Nanobody mutations against a Piscirickettsiaceae transcriptional repressor

The target, a transcriptional repressor from Piscirickettsiaceae: MTELDKRLQQARITCQQQGQRLTPIREKVLRLLLMLDKPVSAYELLEHYKADEQSGTQPMTIYRALNFLESQSLIHRLASTRQYVACHHIHNEPHSELTQFLMCDHCGSIEETPLAGSLWSAIQHNAEQTHFHIDQPSLEIHGTCQKCQTAI

The starting nanobody, numbered sequentially along its chain: QVQLVESGGGLVQPGGSLRLSCAASGIISYRDIMGWYRQAPGKQRELVARSYSEDLLEYADSVKGRFTISRDNDKSTVYLQMNSLKPEDTAVYYCNIDGFSGSTGEYTDSWGQGTQVTVSS

A model of the two together, with the target as the first chain:
Amino acid sequence: MTELDKRLQQARITCQQQGQRLTPIREKVLRLLLMLDKPVSAYELLEHYKADEQSGTQPMTIYRALNFLESQSLIHRLASTRQYVACHHIHNEPHSELTQFLMCDHCGSIEETPLAGSLWSAIQHNAEQTHFHIDQPSLEIHGTCQKCQTAI
Amino acid sequence: QVQLVESGGGLVQPGGSLRLSCAASGIISYRDIMGWYRQAPGKQRELVARSYSEDLLEYADSVKGRFTISRDNDKSTVYLQMNSLKPEDTAVYYCNIDGFSGSTGEYTDSWGQGTQVTVSS
């Protein structure tokens, strides 16, 4: 089983556990994001989707699929760039791990890593002190990757 | 159920401008799809403009370059700036919000009552 096929099978299971369906359109959007393996805007994704399909796919169809996939934590919307990226780690328990995205401002590379549980607990504690409810925990950190640091 | 109230319609001369507003009774999420539709007498309701996000917009060909949709999620409001109005733009304009539920993964349409726009000399 390919890594792509394994990821898609995990996504189907995740959806089924939530009482949802990974429809053919939703699966194709997720497949495209996984294959591109880089952040893309909804507009860019629509262009890739249309190139793969001959029919006139409406923007609404793609955008609804993106919102569904994000609601299932299968993809992440990067708030700073408004781009979408597939999540490489499917969390079995909600809020058990917070994923961080390390974004290089020079080359645009993005690394997804799990955040240490103790740091996540500290973030939750701080939010609770202000009676803030965390709905969509994500962390985007801008910096300079190792490659770009050595190129200076 | 989100309630929607349109305002800003009225009578305007050809070449004039109007700004429509649509106030929603509930919280608007960035995931909600918002739009403006219009219906002229004896015609079917047609899409005018739709906002999937701040930077993913869709316009009917007949209004491109003249109309601009925008949204302010903090104010739970969607706008339609209409410039260079033509008599053909005369219609009742309806606000629409297709609200996304993260718990169900489904969209639910909400519609306003409409606001009349009349373009005549």
């Amino acid at each position: 089983m390919t890594e792509l096929d394994k990821r898609l099978q995990q996504a189907r299971i995740t959806c089924q556990q939530q009482g949802q369906r990974l429809t053919p359109i939703r699966e194709k959007v997720l497949r495209l994001l996984l294959m591109l393996d880089k952040p893309v805007s909804a507009y860019e994704l629509l262009e890739h989707y249309k190139a793969d399909e001959q029919s006139g796919t409406q923007p609404m169809t793609i955008y609804r699929a993106l919102n569904f996939l994000e609601s299932q934590s299968l993809i992440h919307r990067l708030a700073s760039t408004r781009q979408y990226v597939a999540c490489h780690h499917i969390h079995n328990e909600p809020h058990s791990e917070l994923t961080q995205f390390l974004m290089c401002d020079h080359c645009g590379s993005i690394e997804e890593t799990p955040l240490a549980g103790s740091l996540w607990s500290a973030i939750q504690h701080n939010a609770e002190q202000t009676h803030f409810h965390i709905d969509q925990p994500s962390l985007e950190i801008h910096g300079t990757c190792q490659k770009c640091q050595t190129a200076i | 159920q989100v309630q929607l109230v349109e305002s800003g319609g009225g009578l305007v001369q050809p070449g004039g401008s109007l700004r429509l507003s649509c106030a929603a009774s509930g919280i608007i999420s960035y995931r909600d799809i918002m739009g403006w539709y219009r219906q002229a007498p004896g015609k079917q309701r047609e899409l005018v403009a739709r906002s999937y996000s701040e930077d993913l917009l869709e316009y009917a060909d007949s209004v491109k370059g003249r109309f601009t949709i925008s949204r302010d999620n903090d104010k739970s409001t969607v706008y339609l700036q209409m410039n260079s109005l033509k008599p053909e733009d005369t219609a009742v304009y309806y606000c629409n919000i297709d609200g996304f539920s993260g718990s169900t993964g489904e969209y639910t349409d909400s519609w306003g009552q409409g606001t009349q726009v009349t373009v005549s000399s």

All structures and outcomes here are computed predictions, not laboratory measurements.

1. What does R31K, in the nanobody's CDR1, do to the complex? Computed binding stays about level, and the starting design remains the parent. R31 lies against the target's helical N67, hydrogen-bonds to it through the backbone and forms a salt bridge with target E70. Lysine keeps the N67 contacts and rests against E70 without a salt bridge. A long, positive side chain may be enough here, even without that exact pairing.

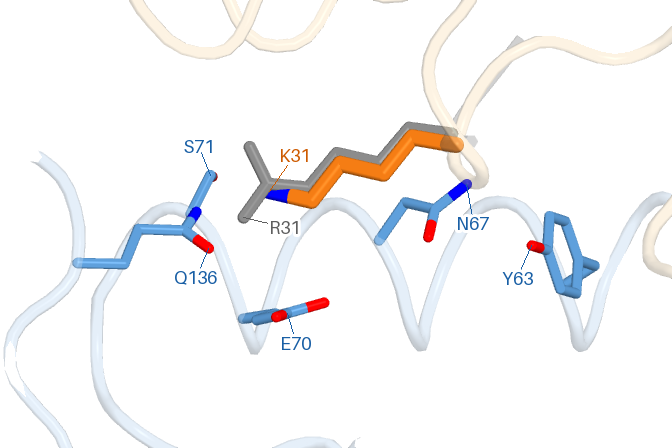
R31K near target N67 and E70, with the old side chain in gray, the new one in orange and target residues in blue. These views use one predicted model apiece and draw its polar contacts as dashes; some don't hold up in repeat predictions, and the text doesn't count them.

2. How does a candidate with Y52L in CDR2 and Y107K in CDR3 fare? The pair is predicted to destabilize the complex and is dropped. In the parent, Y52 covers target P59, M60 and Y63, while Y107 leans on target R64 and hydrogen-bonds to N67. The candidate cannot be placed reliably on the target. Losing aromatic surface, or bringing a lysine near R64, could be costly, but the mutations cannot be judged separately.

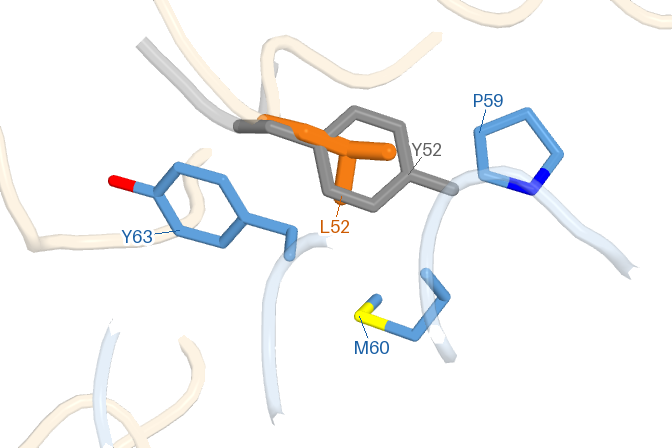
Y52L with target P59, M60 and Y63.

3. What follows from combining R50V and E58H in CDR2? Computed binding goes down, so neither is kept. The parent's R50 rests on target M60, and its E58 only grazes target Q58 and P59. Valine may be too short to reach the methionine, but the candidate's binding geometry is uncertain and either mutation could be responsible.

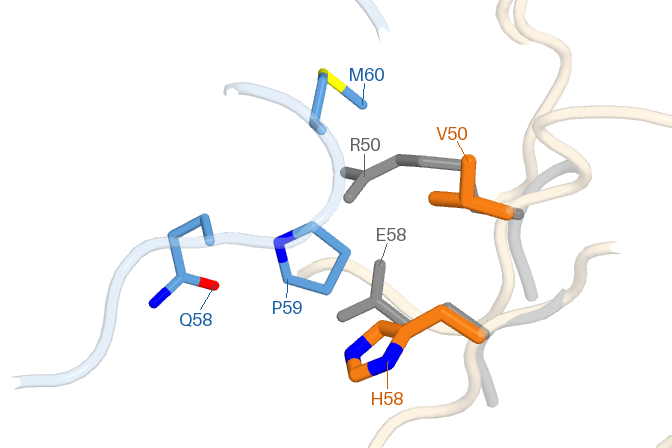
R50V and E58H with target Q58, P59 and M60.

4. Does F100H in CDR3 change the prediction? It is predicted to destabilize the complex, and the parent keeps phenylalanine. That ring sits against N67, F68 and S71 on a target helix. Histidine is smaller and more polar, so it plausibly suits this patch less well, although no dependable model shows where it ends up.

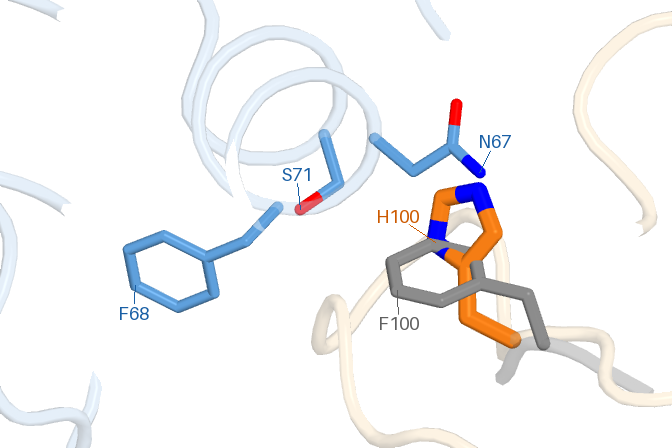
F100H with target N67, F68 and S71.

5. What happens when CDR3 takes both D98Q and Y107D? Computed binding is roughly unchanged, and the parent stays. Its D98 forms a salt bridge with target R64, and its Y107 contacts R64 and N67. The new aspartate might replace the charge lost at 98, but the candidate has no trustworthy placement. The contacts therefore cannot explain the tie, which is weak evidence that either residue is dispensable.

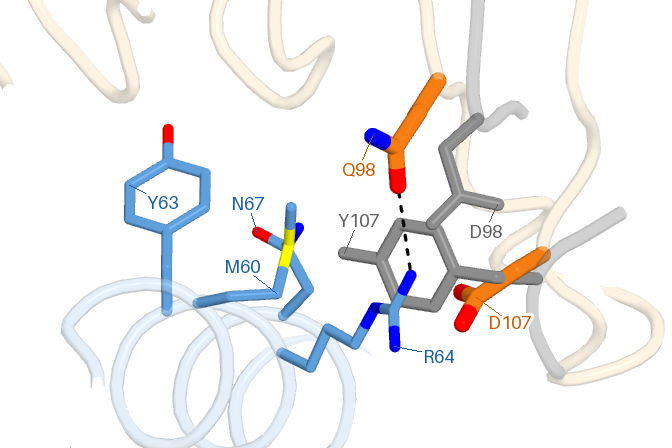
D98Q and Y107D with target M60, Y63, R64 and N67.

6. What is the effect of G99E together with G102A, both in CDR3? Computed binding goes up sharply, and this candidate becomes the parent. Position 99 has no consistent contact with the target before or after. G102 brushes target S71, and alanine brushes S71 and Q20. Such light contacts do not explain the gain. Replacing flexible glycines may help the loop hold a suitable shape, but neither mutation can be credited alone.

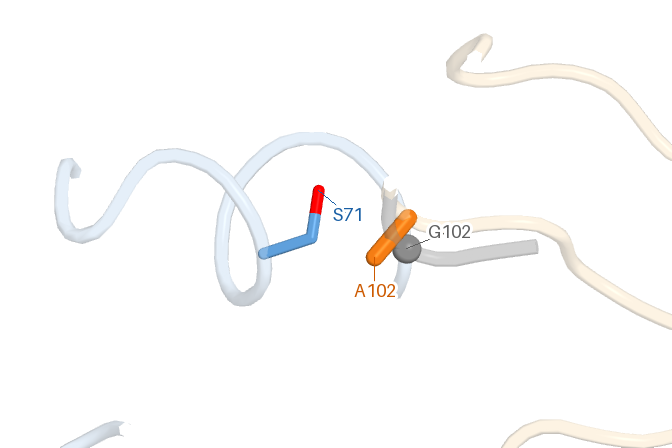
G102A with target S71.

7. How does the new parent respond to E106W in CDR3? The mutation is predicted to destabilize the complex and is discarded. E106 only skims target R26. Tryptophan, for all its size, only skims R26 and T23, while the nanobody's L56 gains contact with target Y43. One reading is that the swap gives up a loose attraction to the arginine and buries little in return.

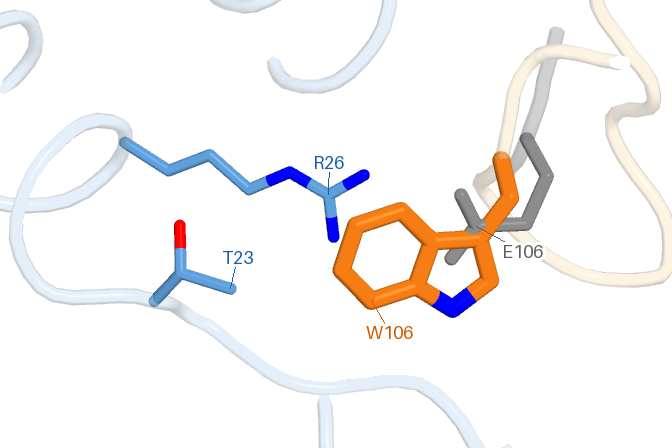
E106W with target T23 and R26.

8. What comes of shortening a CDR2 side chain with L56A? Computed binding hardly moves, and leucine is retained. In this parent it touches target A42 and Y63 only lightly, whereas alanine settles against Y63. Elsewhere, the nanobody's D55 gains contact with target R82, but Y30 loses its contact with target R77, and I33 and the Y52 backbone lose theirs with Y63. These gains and losses may roughly cancel.

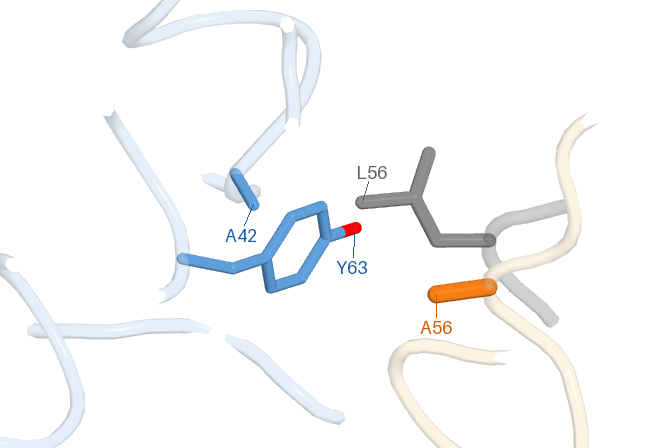
L56A with target A42 and Y63.

9. Where does Y52K, alone in CDR2, leave the design? Computed binding goes down steeply, so the parent stands. Y52 fits against target P59, M60 and Y63, hydrogen-bonds to the M60 backbone and uses its own backbone to bond to Y63. With lysine, the model finds no convincing arrangement. A flexible, charged chain is probably a poor substitute for a flat ring on this largely nonpolar patch.

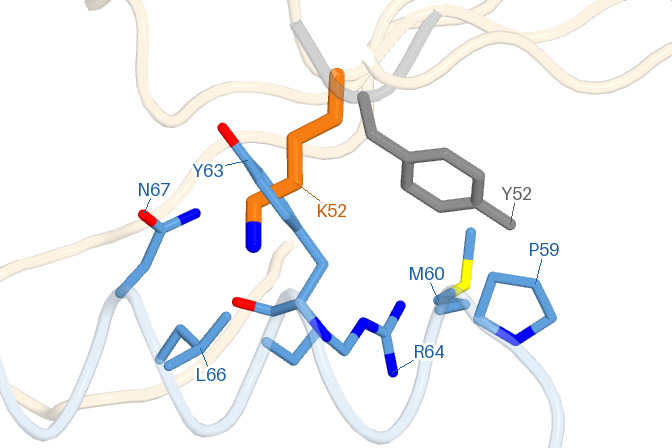
Y52K, laid onto the earlier design's pose, with target P59, M60, Y63, R64, L66 and N67.

10. Does S103A in CDR3 make a difference? It is predicted to leave the complex about as stable as before, and it is not adopted. Position 103 hydrogen-bonds to the target's loop residue Q20 through its backbone, which alanine does too. The serine hydroxyl thus seems to add little. The nanobody's E54 stops lying against target R82, with no evident net cost.

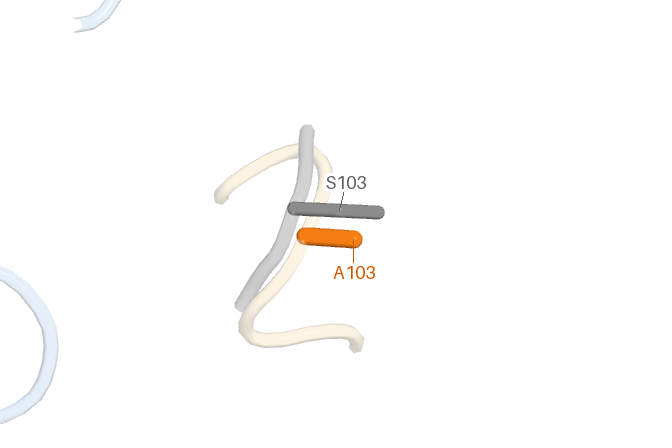
S103A, with no target residue close enough to be drawn.

11. What do Y30R and R31L do together in CDR1? They are predicted to destabilize the complex, and both are set aside. Y30 hydrogen-bonds to target E70 and lies against E70 and R77. Arginine there makes a salt bridge with E70 but brings like charge close to R77. L31 keeps the N67 contacts while losing R31's salt bridge to E70 and hydrogen bond to target Q136. The nanobody's I33 and Y52 also lose contacts around target Y63, though D55 and G105 gain some elsewhere. Repulsion and lost polar contacts could both contribute.

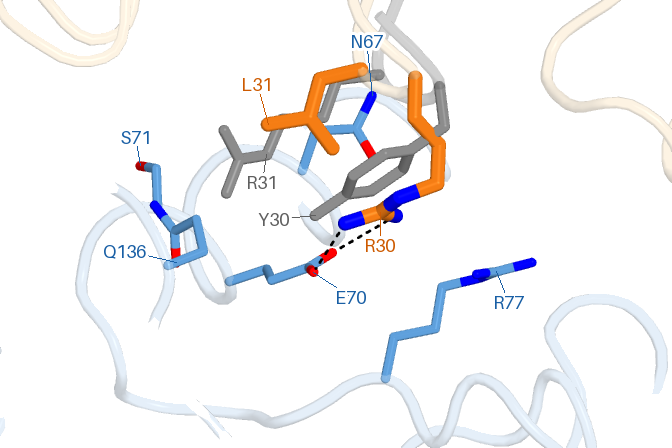
Y30R and R31L with target N67, E70, S71, R77 and Q136.

12. What does S53A in CDR2 bring? It is predicted to stabilize the complex and is carried forward in a new parent. Both serine and alanine sit against target Y63, and the nanobody's L56 now also nestles against target A42 and Y43. The serine had no hydrogen bond to the target, so a plain methyl group may suit the aromatic neighbor better and let the loop settle closer.

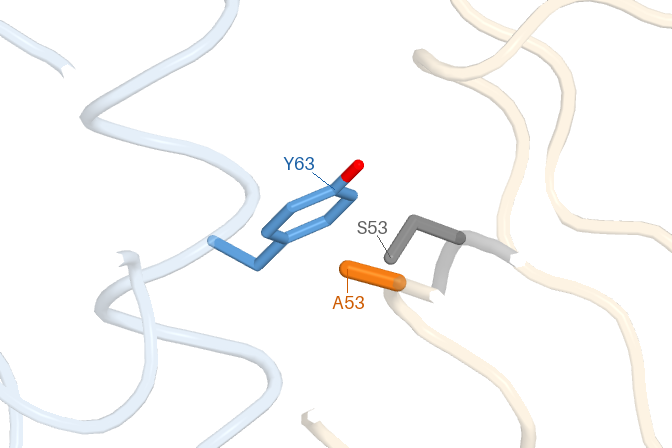
S53A with target Y63.

13. How does Y107Q in CDR3 compare with this parent? Computed binding goes down by a wide margin, and tyrosine stays. Glutamine still lies along target R64 but loses the hydrogen bond to N67. The nanobody's Y30 and I33 also lose contacts with target Y63, and L56 shifts from A42 to Y63. Tyrosine's reach may help seat the whole interface in this parent. Candidate 5 lost it without a net penalty, but had a second mutation, an earlier parent and an uncertain structure.

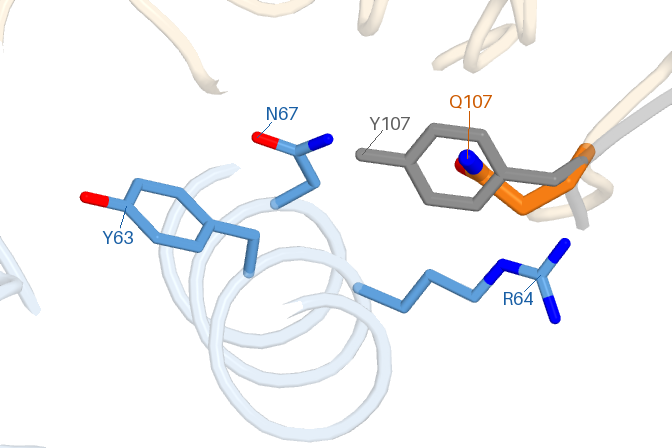
Y107Q with target Y63, R64 and N67.

14. What is the result of Y30V in CDR1? It is predicted to destabilize the complex severely and is not kept. Y30 spans target E70 and the strand residue R77, hydrogen-bonding to E70 and, through its backbone, to Y63. Valine makes no lasting contact. The nanobody's E54 and D55 gain salt bridges to target R77 and R82, while L56 loses A42 and Y43. The added charge pairs apparently cannot make up for the lost ring and the rearrangement.

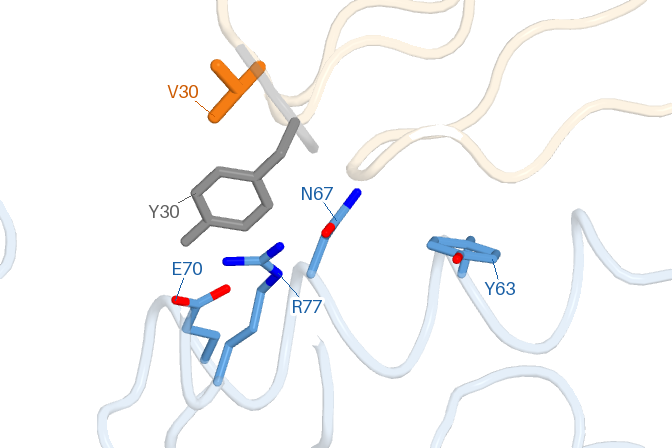
Y30V with target Y63, N67, E70 and R77.

15. What about Y52F, which removes just a hydroxyl from CDR2? Computed binding goes down, leaving the parent in place. Phenylalanine preserves the ring's contacts with target P59, M60 and Y63 and the backbone bond to Y63. It cannot hydrogen-bond to the M60 backbone, and the nanobody's L56 slips off target A42. Alongside the larger loss with lysine, this suggests that both ring and hydroxyl matter.

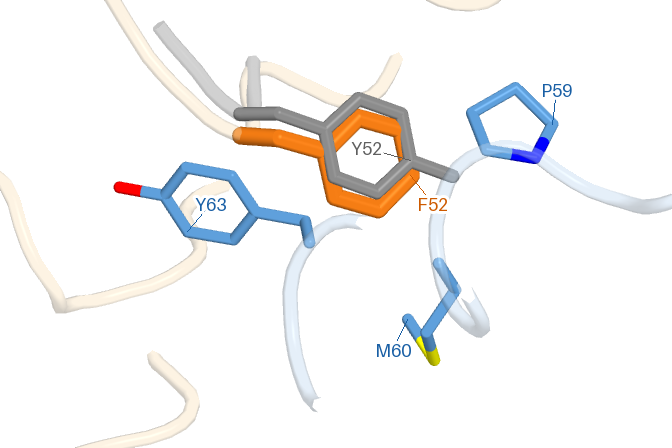
Y52F with target P59, M60 and Y63.

16. How does R31N in CDR1 turn out? A large drop in computed binding follows, so arginine remains. Asparagine keeps the existing contacts with target N67 and adds a hydrogen bond to it, but loses the salt bridge with E70. Lysine also lacked that bridge in candidate 1, yet stayed positive, reached E70 and was tolerated. With the leucine in candidate 11 also fitting the pattern, length and charge seem to count for more than extra bonding to N67.

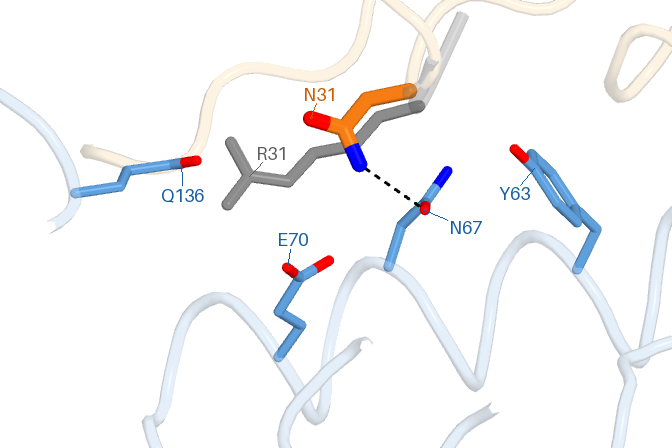
R31N with target Y63, N67, E70 and Q136.

17. What does G105T do in CDR3? Computed binding goes up, and the candidate takes over as parent. The glycine makes only glancing contact with target R26 and F68. Threonine hydrogen-bonds to target Q20 and fits against both Q20 and F68, a mixed site that its hydroxyl and methyl plausibly suit. It appears to take over from its neighbors, as the nanobody's T104 loses its backbone bond to Q20 and F100 leaves F68. In CDR2, D55 gains contact with target Y43.

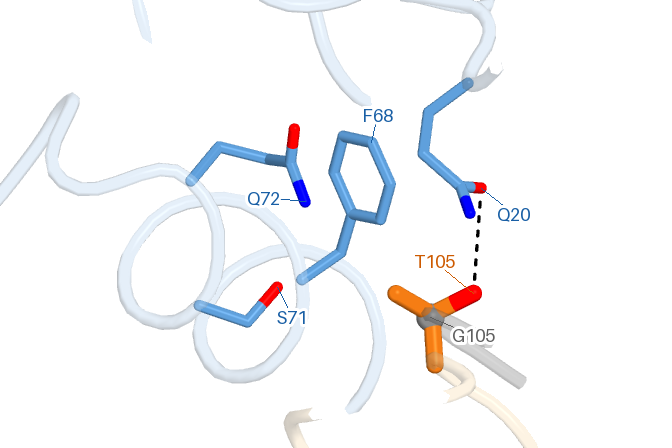
G105T with target Q20, F68, S71 and Q72.

18. How do E58F in CDR2 and F100L in CDR3 fare together? They are predicted to destabilize the complex greatly, and neither is adopted. The parent's E58 lies at the fringe of target Q58 and P59, and its F100 rests on target N67 and S71. The candidate's position on the target is unresolved. Losing F100 is a reasonable suspect given candidate 4, but the bulky new residue at 58 could also be responsible.

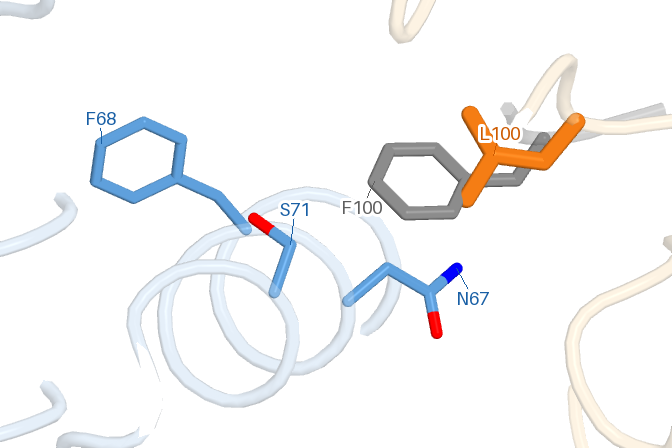
F100L with target N67, F68 and S71.

The best design overall is candidate 17, carrying S53A, G99E, G102A and G105T: QVQLVESGGGLVQPGGSLRLSCAASGIISYRDIMGWYRQAPGKQRELVARSYAEDLLEYADSVKGRFTISRDNDKSTVYLQMNSLKPEDTAVYYCNIDEFSASTTEYTDSWGQGTQVTVSS

Its computed binding is far above that of the starting design, and its interface is predicted with moderate confidence.

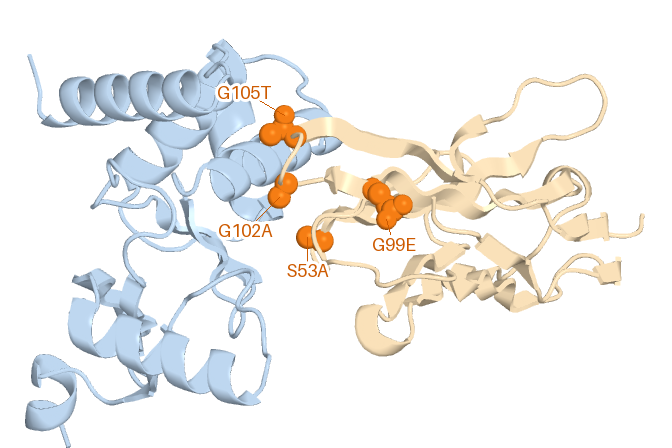
The whole final complex, with the target in pale blue, the nanobody in pale orange and side chains that differ from the start as orange spheres.

The predictions favor a binder that covers the target's helical face from P59 to S71 with aromatic side chains and well-placed hydroxyls. On the nanobody, that means tyrosine at 52 for target P59, M60 and Y63, at 30 for E70 and R77, and at 107 for R64 and N67. They also favor phenylalanine at 100, against N67 and S71, and a long, positive residue at 31, near E70.

Around that core, they favor alanine at 53 against target Y63, threonine at 105 between Q20 and F68, and E99 with A102 as a pair. The nanobody's D98 and E54 form salt bridges with target R64 and R82, and R50 rests on M60, though none was tested alone. Positions 56 and 103 tolerated alanine in the parent where it was tried.

The predictions argue against replacing the core aromatics, even with phenylalanine at 52, against a short, neutral residue at 31 and against tryptophan at 106. Positive charge close to target R77 is also suspect, though it was seen only in a double mutant.